# Fitting a nanobody to bacterial nitrate reductase

The site considered here on bacterial nitrate reductase posed a problem of mixed chemistry. Its strands and loops placed nonpolar side chains beside charged and polar ones, so a binder had to bury the former without depriving the latter of partners.

Target sequence: MRALKAAARTLFDAADDDAVVVNELSCTEPGCPPIETVVALLRAGSEPRQVKVHKPVGEVTEDDLRVAIQKGHEHRHPSG

Starting nanobody: QVQLVESGGGSVQAGGSLRLSCAASGSSFIIIAVGWYRQAPGKQRELVAAIERSGDTYYADFVKGRFTISRDNAKNTVYLQMNSLKPEDTAVYYCKALILLLGSDRDIDFYWGQGTQVTVSS

Co-folded model of the target and the binder:
């Protein structure tokens, strides 16, 4: 948990007074994904950011975060 | 479709208390995290407090134990209890919520309210 928050702070380029939140979401209801991890940056002076990784929080790697942050920032789509 | 509505603002004398509410309403959703922010005239907006779904909390240093953030998941509401208010706490207070929309395309995004004025007189 602490290591994941530290990696997220680096990858988001967070200021010291920004808050990083990490939440594992699980849902047993029909139509819900079984487990996801949401990582978000709450900032005072800038637009907040968030990403999700379709893994339990204990399985999320720094590379997972890097990829998720890259996709959210660039809005890339596959060629059709 | 989620709306956030702040309430509980107003005018109070120094040393007084106010309780702000941030209520979320709309179609099926889960509140992941909520942050309370404030902005005084001529100053930058600043994060005051935040609470995660787990119950973990964050407080800015200037709070110094005077404010308490809490959540009532059954009501989809987050509260900011503000005690020992000072004139420098005068600002518009905003809530922003990170919300998961439940449905086929489980989107996660931030939602915000329009703010509530808090005025503390000396």
């Amino acid at each position: 948990m602490r290591a994941l928050k530290a990696a997220a702070r680096t990858l988001f380029d967070a200021a010291d007074d920004d808050a990083v939140v990490v939440n594992e979401l699980s849902c047993t209801e029909p139509g819900c994904p079984p487990i996801e991890t949401v990582v978000a940056l709450l900032r005072a002076g800038s637009e907040p950011r968030q990403v999700k990784v379709h893994k339990p929080v204990g399985e999320v790697t720094e590379d997972d975060l890097r990829v998720a942050i890259q996709k959210g920032h660039e809005h890339r789509h596959p060629s059709g | 479709q989620v709306q956030l509505v702040e309430s509980g603002g107003g005018s109070v004398q120094a040393g007084g208390s106010l309780r702000l509410s941030c209520a979320a309403s709309g179609s099926s959703f889960i509140i992941i995290a909520v942050g309370w922010y404030r902005q005084a005239p001529g100053k930058q907006r600043e994060l005051v407090a935040a609470i995660e779904r787990s119950g973990d909390t964050y407080y800015a240093d200037f709070v110094k134990g005077r404010f308490t953030i809490s959540r009532d998941n059954a009501k989809n509401t987050v509260y900011l209890q503000m005690n020992s208010l000072k004139p420098e706490d005068t600002a518009v207070y905003y809530c922003k919520a990170l919300i998961l929309l439940l449905g086929s395309d489980r989107d996660i995004d931030f939602y915000w309210g329009q703010g509530t004025q808090v005025t503390v007189s000396s």

All structures and binding outcomes described here were predictions, with no affinity measurements behind them. Residues were numbered sequentially along each chain, not by an antibody scheme, and every substitution was in the nanobody.

## Design 1

The first design changed I to L at position 32 in CDR1 and F to W at position 110 in CDR3. Neither original residue had assignable contacts, because the starting nanobody could not be placed reliably. The pair seemed to help predicted binding, and this design became the current lead.

L32 lay against target N23 and L25, with a backbone hydrogen bond to N23. W110 covered target A40, L42 and P48 and hydrogen-bonded to Q50. An indole offers both a broad nonpolar face and a donor, which probably suited this patch, although neither substitution was tested alone.

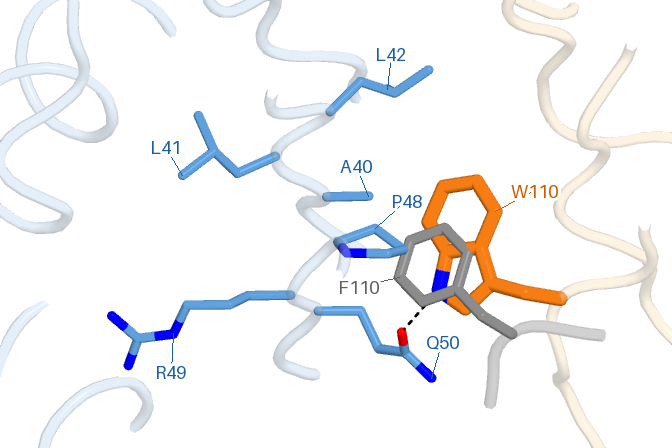
F to W at position 110 is shown near target A40, L42, P48 and Q50, with the old side chain gray, the new one orange and target residues blue. Dashes in these pictures mark polar contacts in a single prediction; the text follows the consensus of the predictions, so the two can differ.

## Design 2

L to F at position 32 accompanied E to N at position 52 in CDR2. L32 had touched target N23 and L25, while E52 had a salt bridge to target K5, contact with V21 and a hydrogen bond to the V22 backbone. The target was predicted to find this a looser partner, and the lead stood. No reliable pose emerged, perhaps because of the lost charge or the bulkier ring.

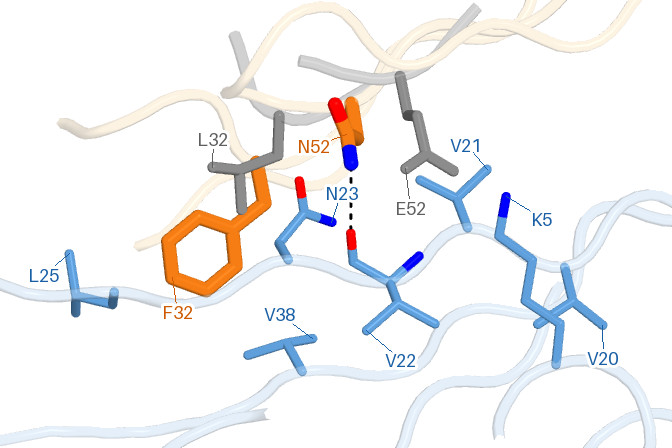
E to N at position 52 and L to F at position 32 appear with target K5, V21, N23 and L25.

## Design 3

CDR3 received L to I at position 98 and R to K at position 106. L98 had grazed target V38, A40 and Q50, and R106 had contacted target P33 and paired with E36. The variant was expected to lose affinity and was dropped. Its placement became uncertain, suggesting that shape mattered even where charge and hydrophobicity were conserved.

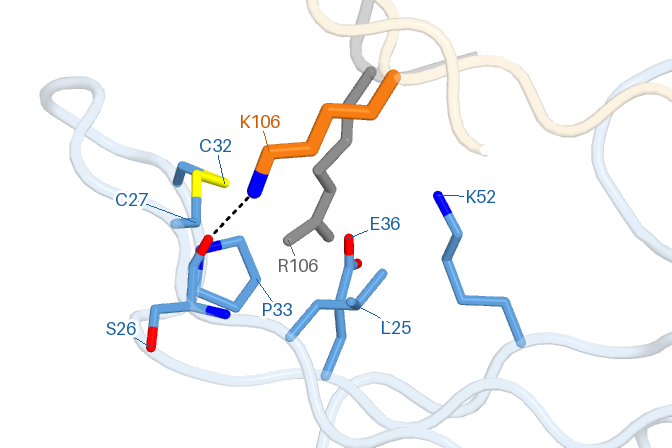
R to K at position 106 is drawn beside target P33 and E36.

## Design 4

R to Y at position 53 in CDR2 came with I to L at position 108 in CDR3. R53 had only brushed target N23 and E24, while I108 had rested on target V38 and K52. In the prediction these changes appeared to help, and both were carried forward.

L108 kept the same partners, and Y53 settled against target N23 with a backbone hydrogen bond, although L32 lost its own. Binder L47 gained contact with target A19, and binder E52 with target V22. Closer seating of CDR2 may explain the gain.

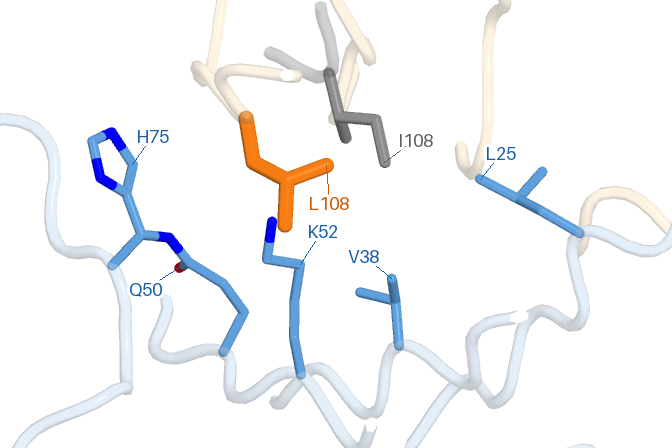
I to L at position 108 is shown with target V38 and K52.

## Design 5

E to V at position 52 was combined with L to Y at position 100 in CDR3. E52 had engaged target K5, V21 and V22, and L100 had touched target L25. The modelled result was a far looser partner, which was discarded. No dependable pose remained. Valine could not form the salt bridge, and tyrosine may also have crowded the interface.

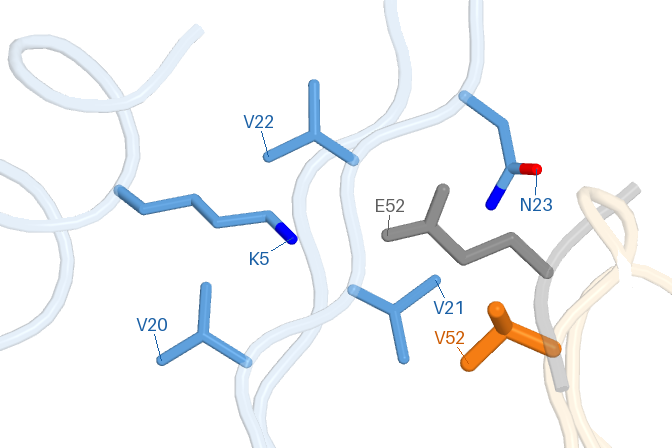
E to V at position 52 appears near target K5, V21 and V22.

## Design 6

Y to S at position 53 replaced a ring lying on target N23, and D to T at position 109 altered a CDR3 residue without persistent contacts. The variant was predicted to roughly match the affinity of the current lead, which was retained.

S53 kept the packing and backbone bond and added a hydrogen bond to target N23. T109 remained unengaged, and binder D56 lost its salt bridge to target K5. The ring was apparently dispensable, though gains and losses may have cancelled.

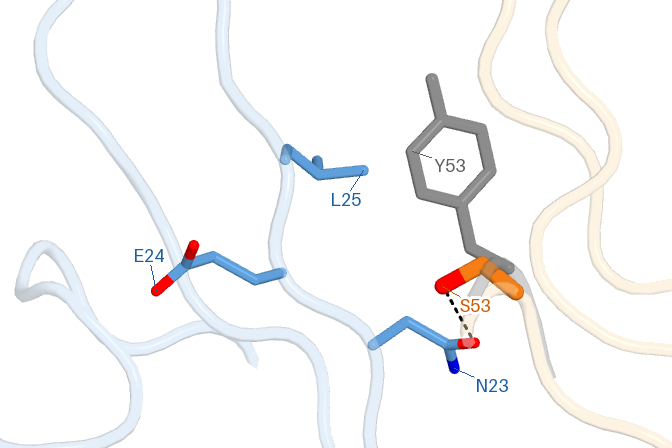
Y to S at position 53 is drawn with target N23, E24 and L25.

## Design 7

Next came L to M at position 32 and L to F at position 108. L32 had spanned target N23, L25 and V38, and L108 had met target V38 and K52. The changes seemed to hurt computed binding and were not kept. F108 held its partners, but M32 reached only target N23, so lost nonpolar packing was the likelier cause.

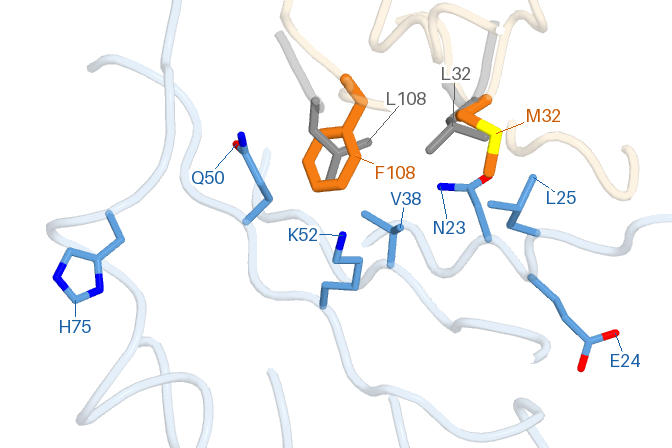
L to F at position 108 and L to M at position 32 appear with target N23, L25, V38 and K52.

## Design 8

A to W at position 50 in CDR2 joined K to Y at position 96 in CDR3. A50 had skimmed target V21 and L42, while K96 had paired with target E47 and touched P48. The target was expected to hold this partner far more loosely, so the lead stayed. The nanobody could no longer be placed confidently, plausibly because a salt bridge was removed or tryptophan lacked room.

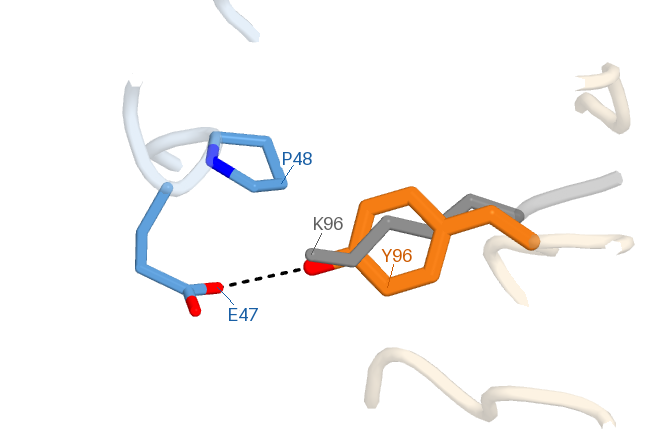
K to Y at position 96 is shown beside target E47 and P48.

## Design 9

L to I at position 32 and Y to H at position 53 altered residues that both contacted target N23, the leucine also reaching target L25 and V38. The variant lost predicted affinity and was set aside.

I32 missed target V38, and H53 lost the backbone bond, scarcely reaching target N23. Binder L100 and R106 also left target L25 and P33, respectively, suggesting that the loosening spread to CDR3.

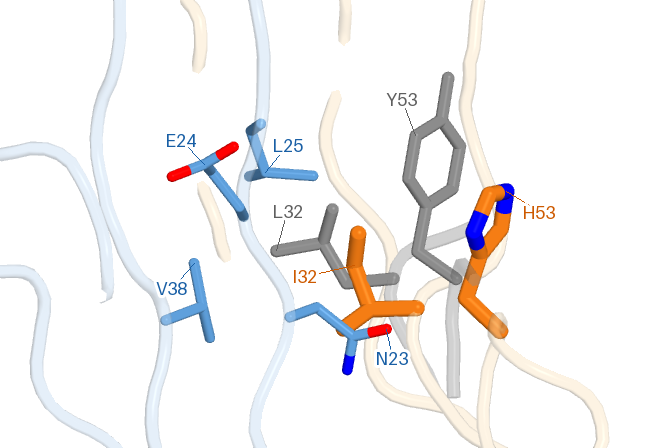
L to I at position 32 and Y to H at position 53 are drawn with target N23, L25 and V38.

## Design 10

CDR2 received E to D at position 52 and Y to W at position 58. E52 had engaged target K5, V21 and V22, and Y58 had touched target A19. The changes appeared to help modelled binding, giving a new lead.

D52 preserved the salt bridge and packing without the hydrogen bond to target V22. W58 extended across target D17, D18 and A19. The larger ring probably added useful surface while the shorter acid sufficed.

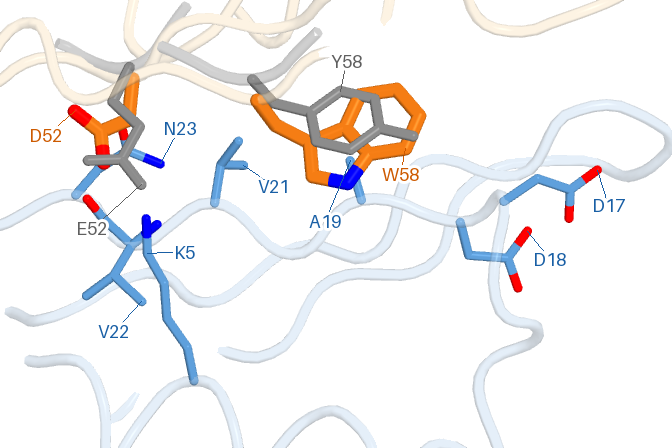
E to D at position 52 and Y to W at position 58 appear near target K5, D17, D18 and A19.

## Design 11

S to G at position 28 in CDR1 and T to P at position 57 in CDR2 replaced residues with no lasting target contacts. The target was predicted to find this an essentially unchanged partner, and the lead remained. Neither new residue engaged it, which probably explains the indifference, although binder Y37 lost contact with target L42.

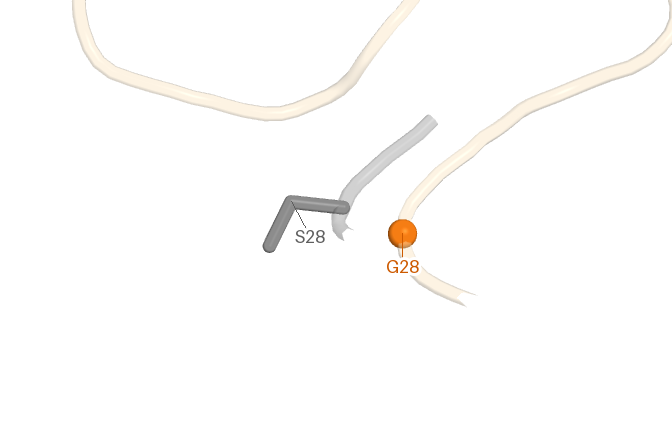
S to G at position 28 is shown with no target residue close enough to draw.

## Design 12

A to R at position 33 in CDR1 accompanied Y to E at position 53. The old residues had rested on target V21 and N23, respectively. The variant was expected to lose much affinity and was dropped.

The nanobody adopted a different pose, with R33 touching target L25 and pairing with E36, and E53 grazing target Q50. Arginine may not have fitted alanine's space, and its new salt bridge evidently did not compensate.

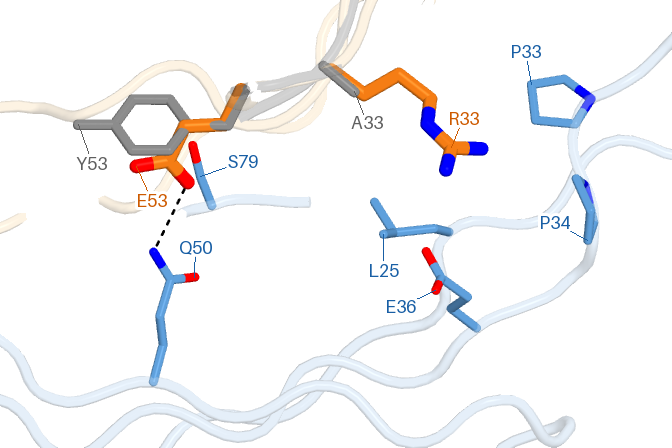
A to R at position 33 and Y to E at position 53 appear near target L25, E36 and Q50, with the old binder laid onto the new pose.

## Design 13

D to L at position 52 and Y to D at position 53 moved the acid along by one residue. D52 had engaged target K5, V21 and V22, and Y53 had bonded to target N23. This seemed to hurt predicted binding severely, and the lead stood. No trustworthy pose resulted, suggesting that a neighboring carboxylate could not replace the one at 52.

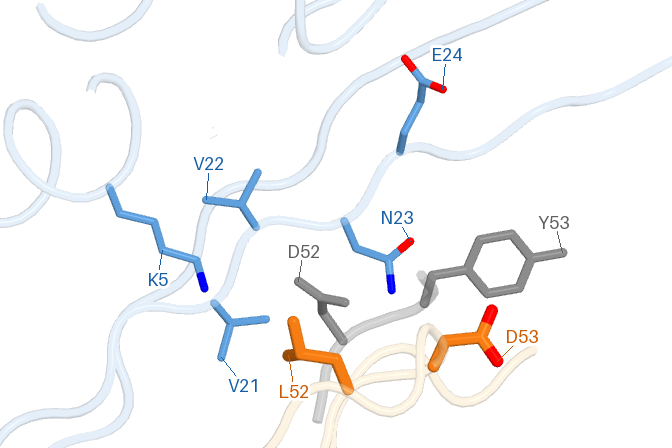
D to L at position 52 and Y to D at position 53 are drawn with target K5, V21, V22 and N23.

## Design 14

A to P at position 33 came with R to H at position 106. A33 had touched target V21, and R106 target P33. The computed result was a far looser partner, which was not kept.

The new proline contacted target V21 and N23, while H106 met target C32 and P33 and bonded to the G31 backbone. These contacts did not explain the loss, though proline may have strained CDR1.

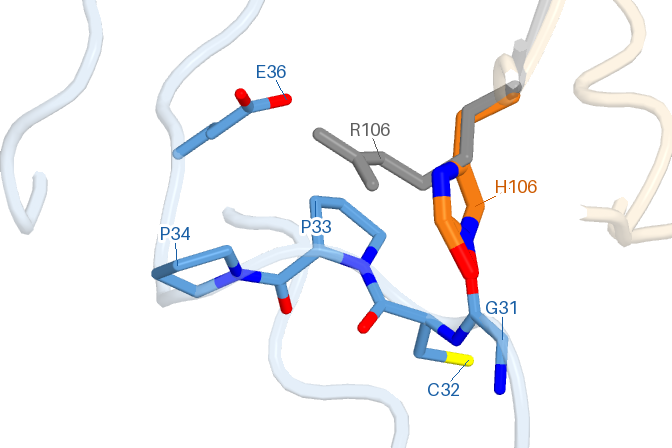
R to H at position 106 is shown beside target G31, C32 and P33.

## Design 15

CDR3 received I to T at position 99 and L to V at position 100. I99 had lacked stable contacts, and L100 had touched target L25. The variant was predicted to gain affinity and became the current lead.

T99 stayed unengaged and V100 retained target L25. Binder R106 now reached that leucine too and hydrogen-bonded to the backbone of target P33 and P34, while binder Y37 left target L42. The smaller side chains may have let the arginine settle closer.

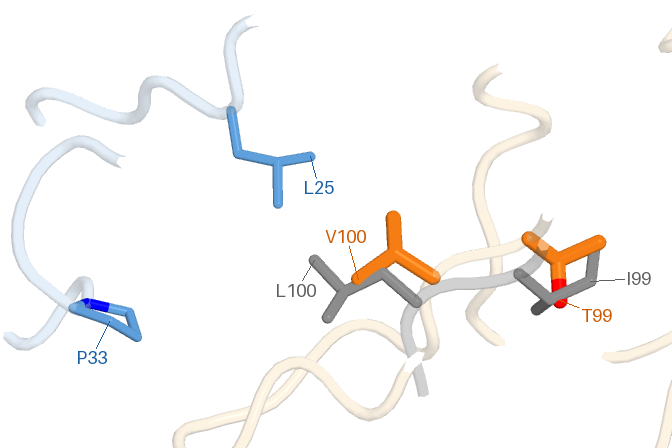
L to V at position 100 and I to T at position 99 appear with target L25 and P33.

## Design 16

S to G at position 28 was paired with D to N at position 109. Neither old residue had consistently touched the target. The changes seemed to do little to predicted binding, and the lead was retained. Neither replacement made lasting contact, the likely reason for the small effect.

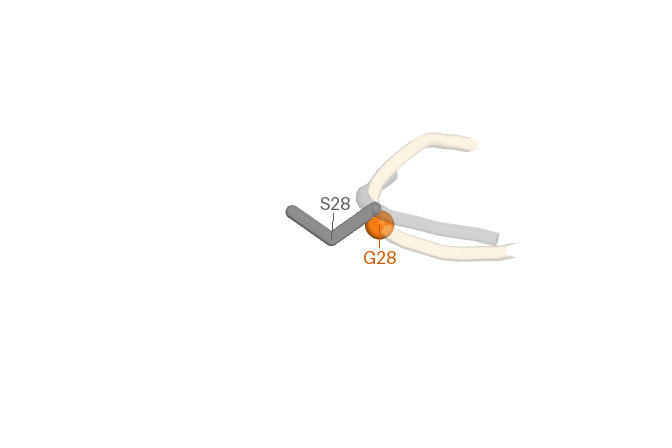
S to G at position 28 is drawn without target residues, none being near enough.

## What the target wants from a binder

Design 15 was the best overall, carrying the substitutions of designs 1, 4, 10 and 15. Its predicted binding was far better than that of the start, with moderate confidence in the interface.

Final nanobody: QVQLVESGGGSVQAGGSLRLSCAASGSSFIILAVGWYRQAPGKQRELVAAIDYSGDTWYADFVKGRFTISRDNAKNTVYLQMNSLKPEDTAVYYCKALTVLLGSDRDLDWYWGQGTQVTVSS

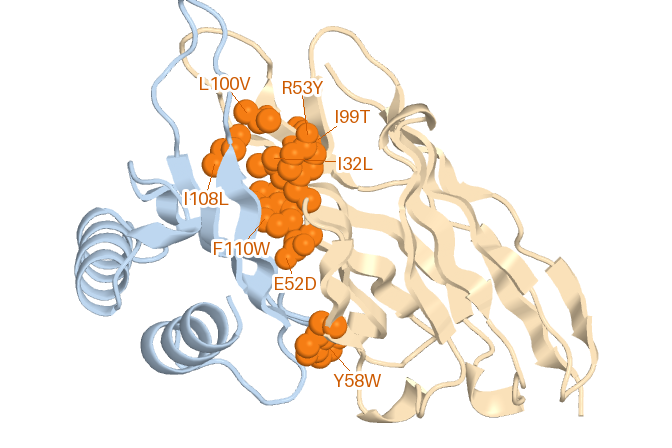
The final complex is shown with the target pale blue, the binder pale orange and side chains that differ from the start as orange spheres.

The predictions favored aliphatic binder residues L32, V100 and L108 over the patch formed by target L25 and V38. They also favored broad rings, with W110 on target A40, L42 and P48, and W58 on target D17 to A19. Complementary charges completed the interface: an acid at 52, supported by D56, faced target K5, K96 faced target E47, and R106 reached target E36 and the nearby backbone. At position 53, either tyrosine or serine preserved the backbone bond to target N23.

The predictions disfavored designs that removed the acid at 52, replaced K96, R106 or L32, put histidine or an acid at 53, or enlarged the alanines at 33 and 50. Because substitutions came in pairs, these preferences for individual positions remained inferences.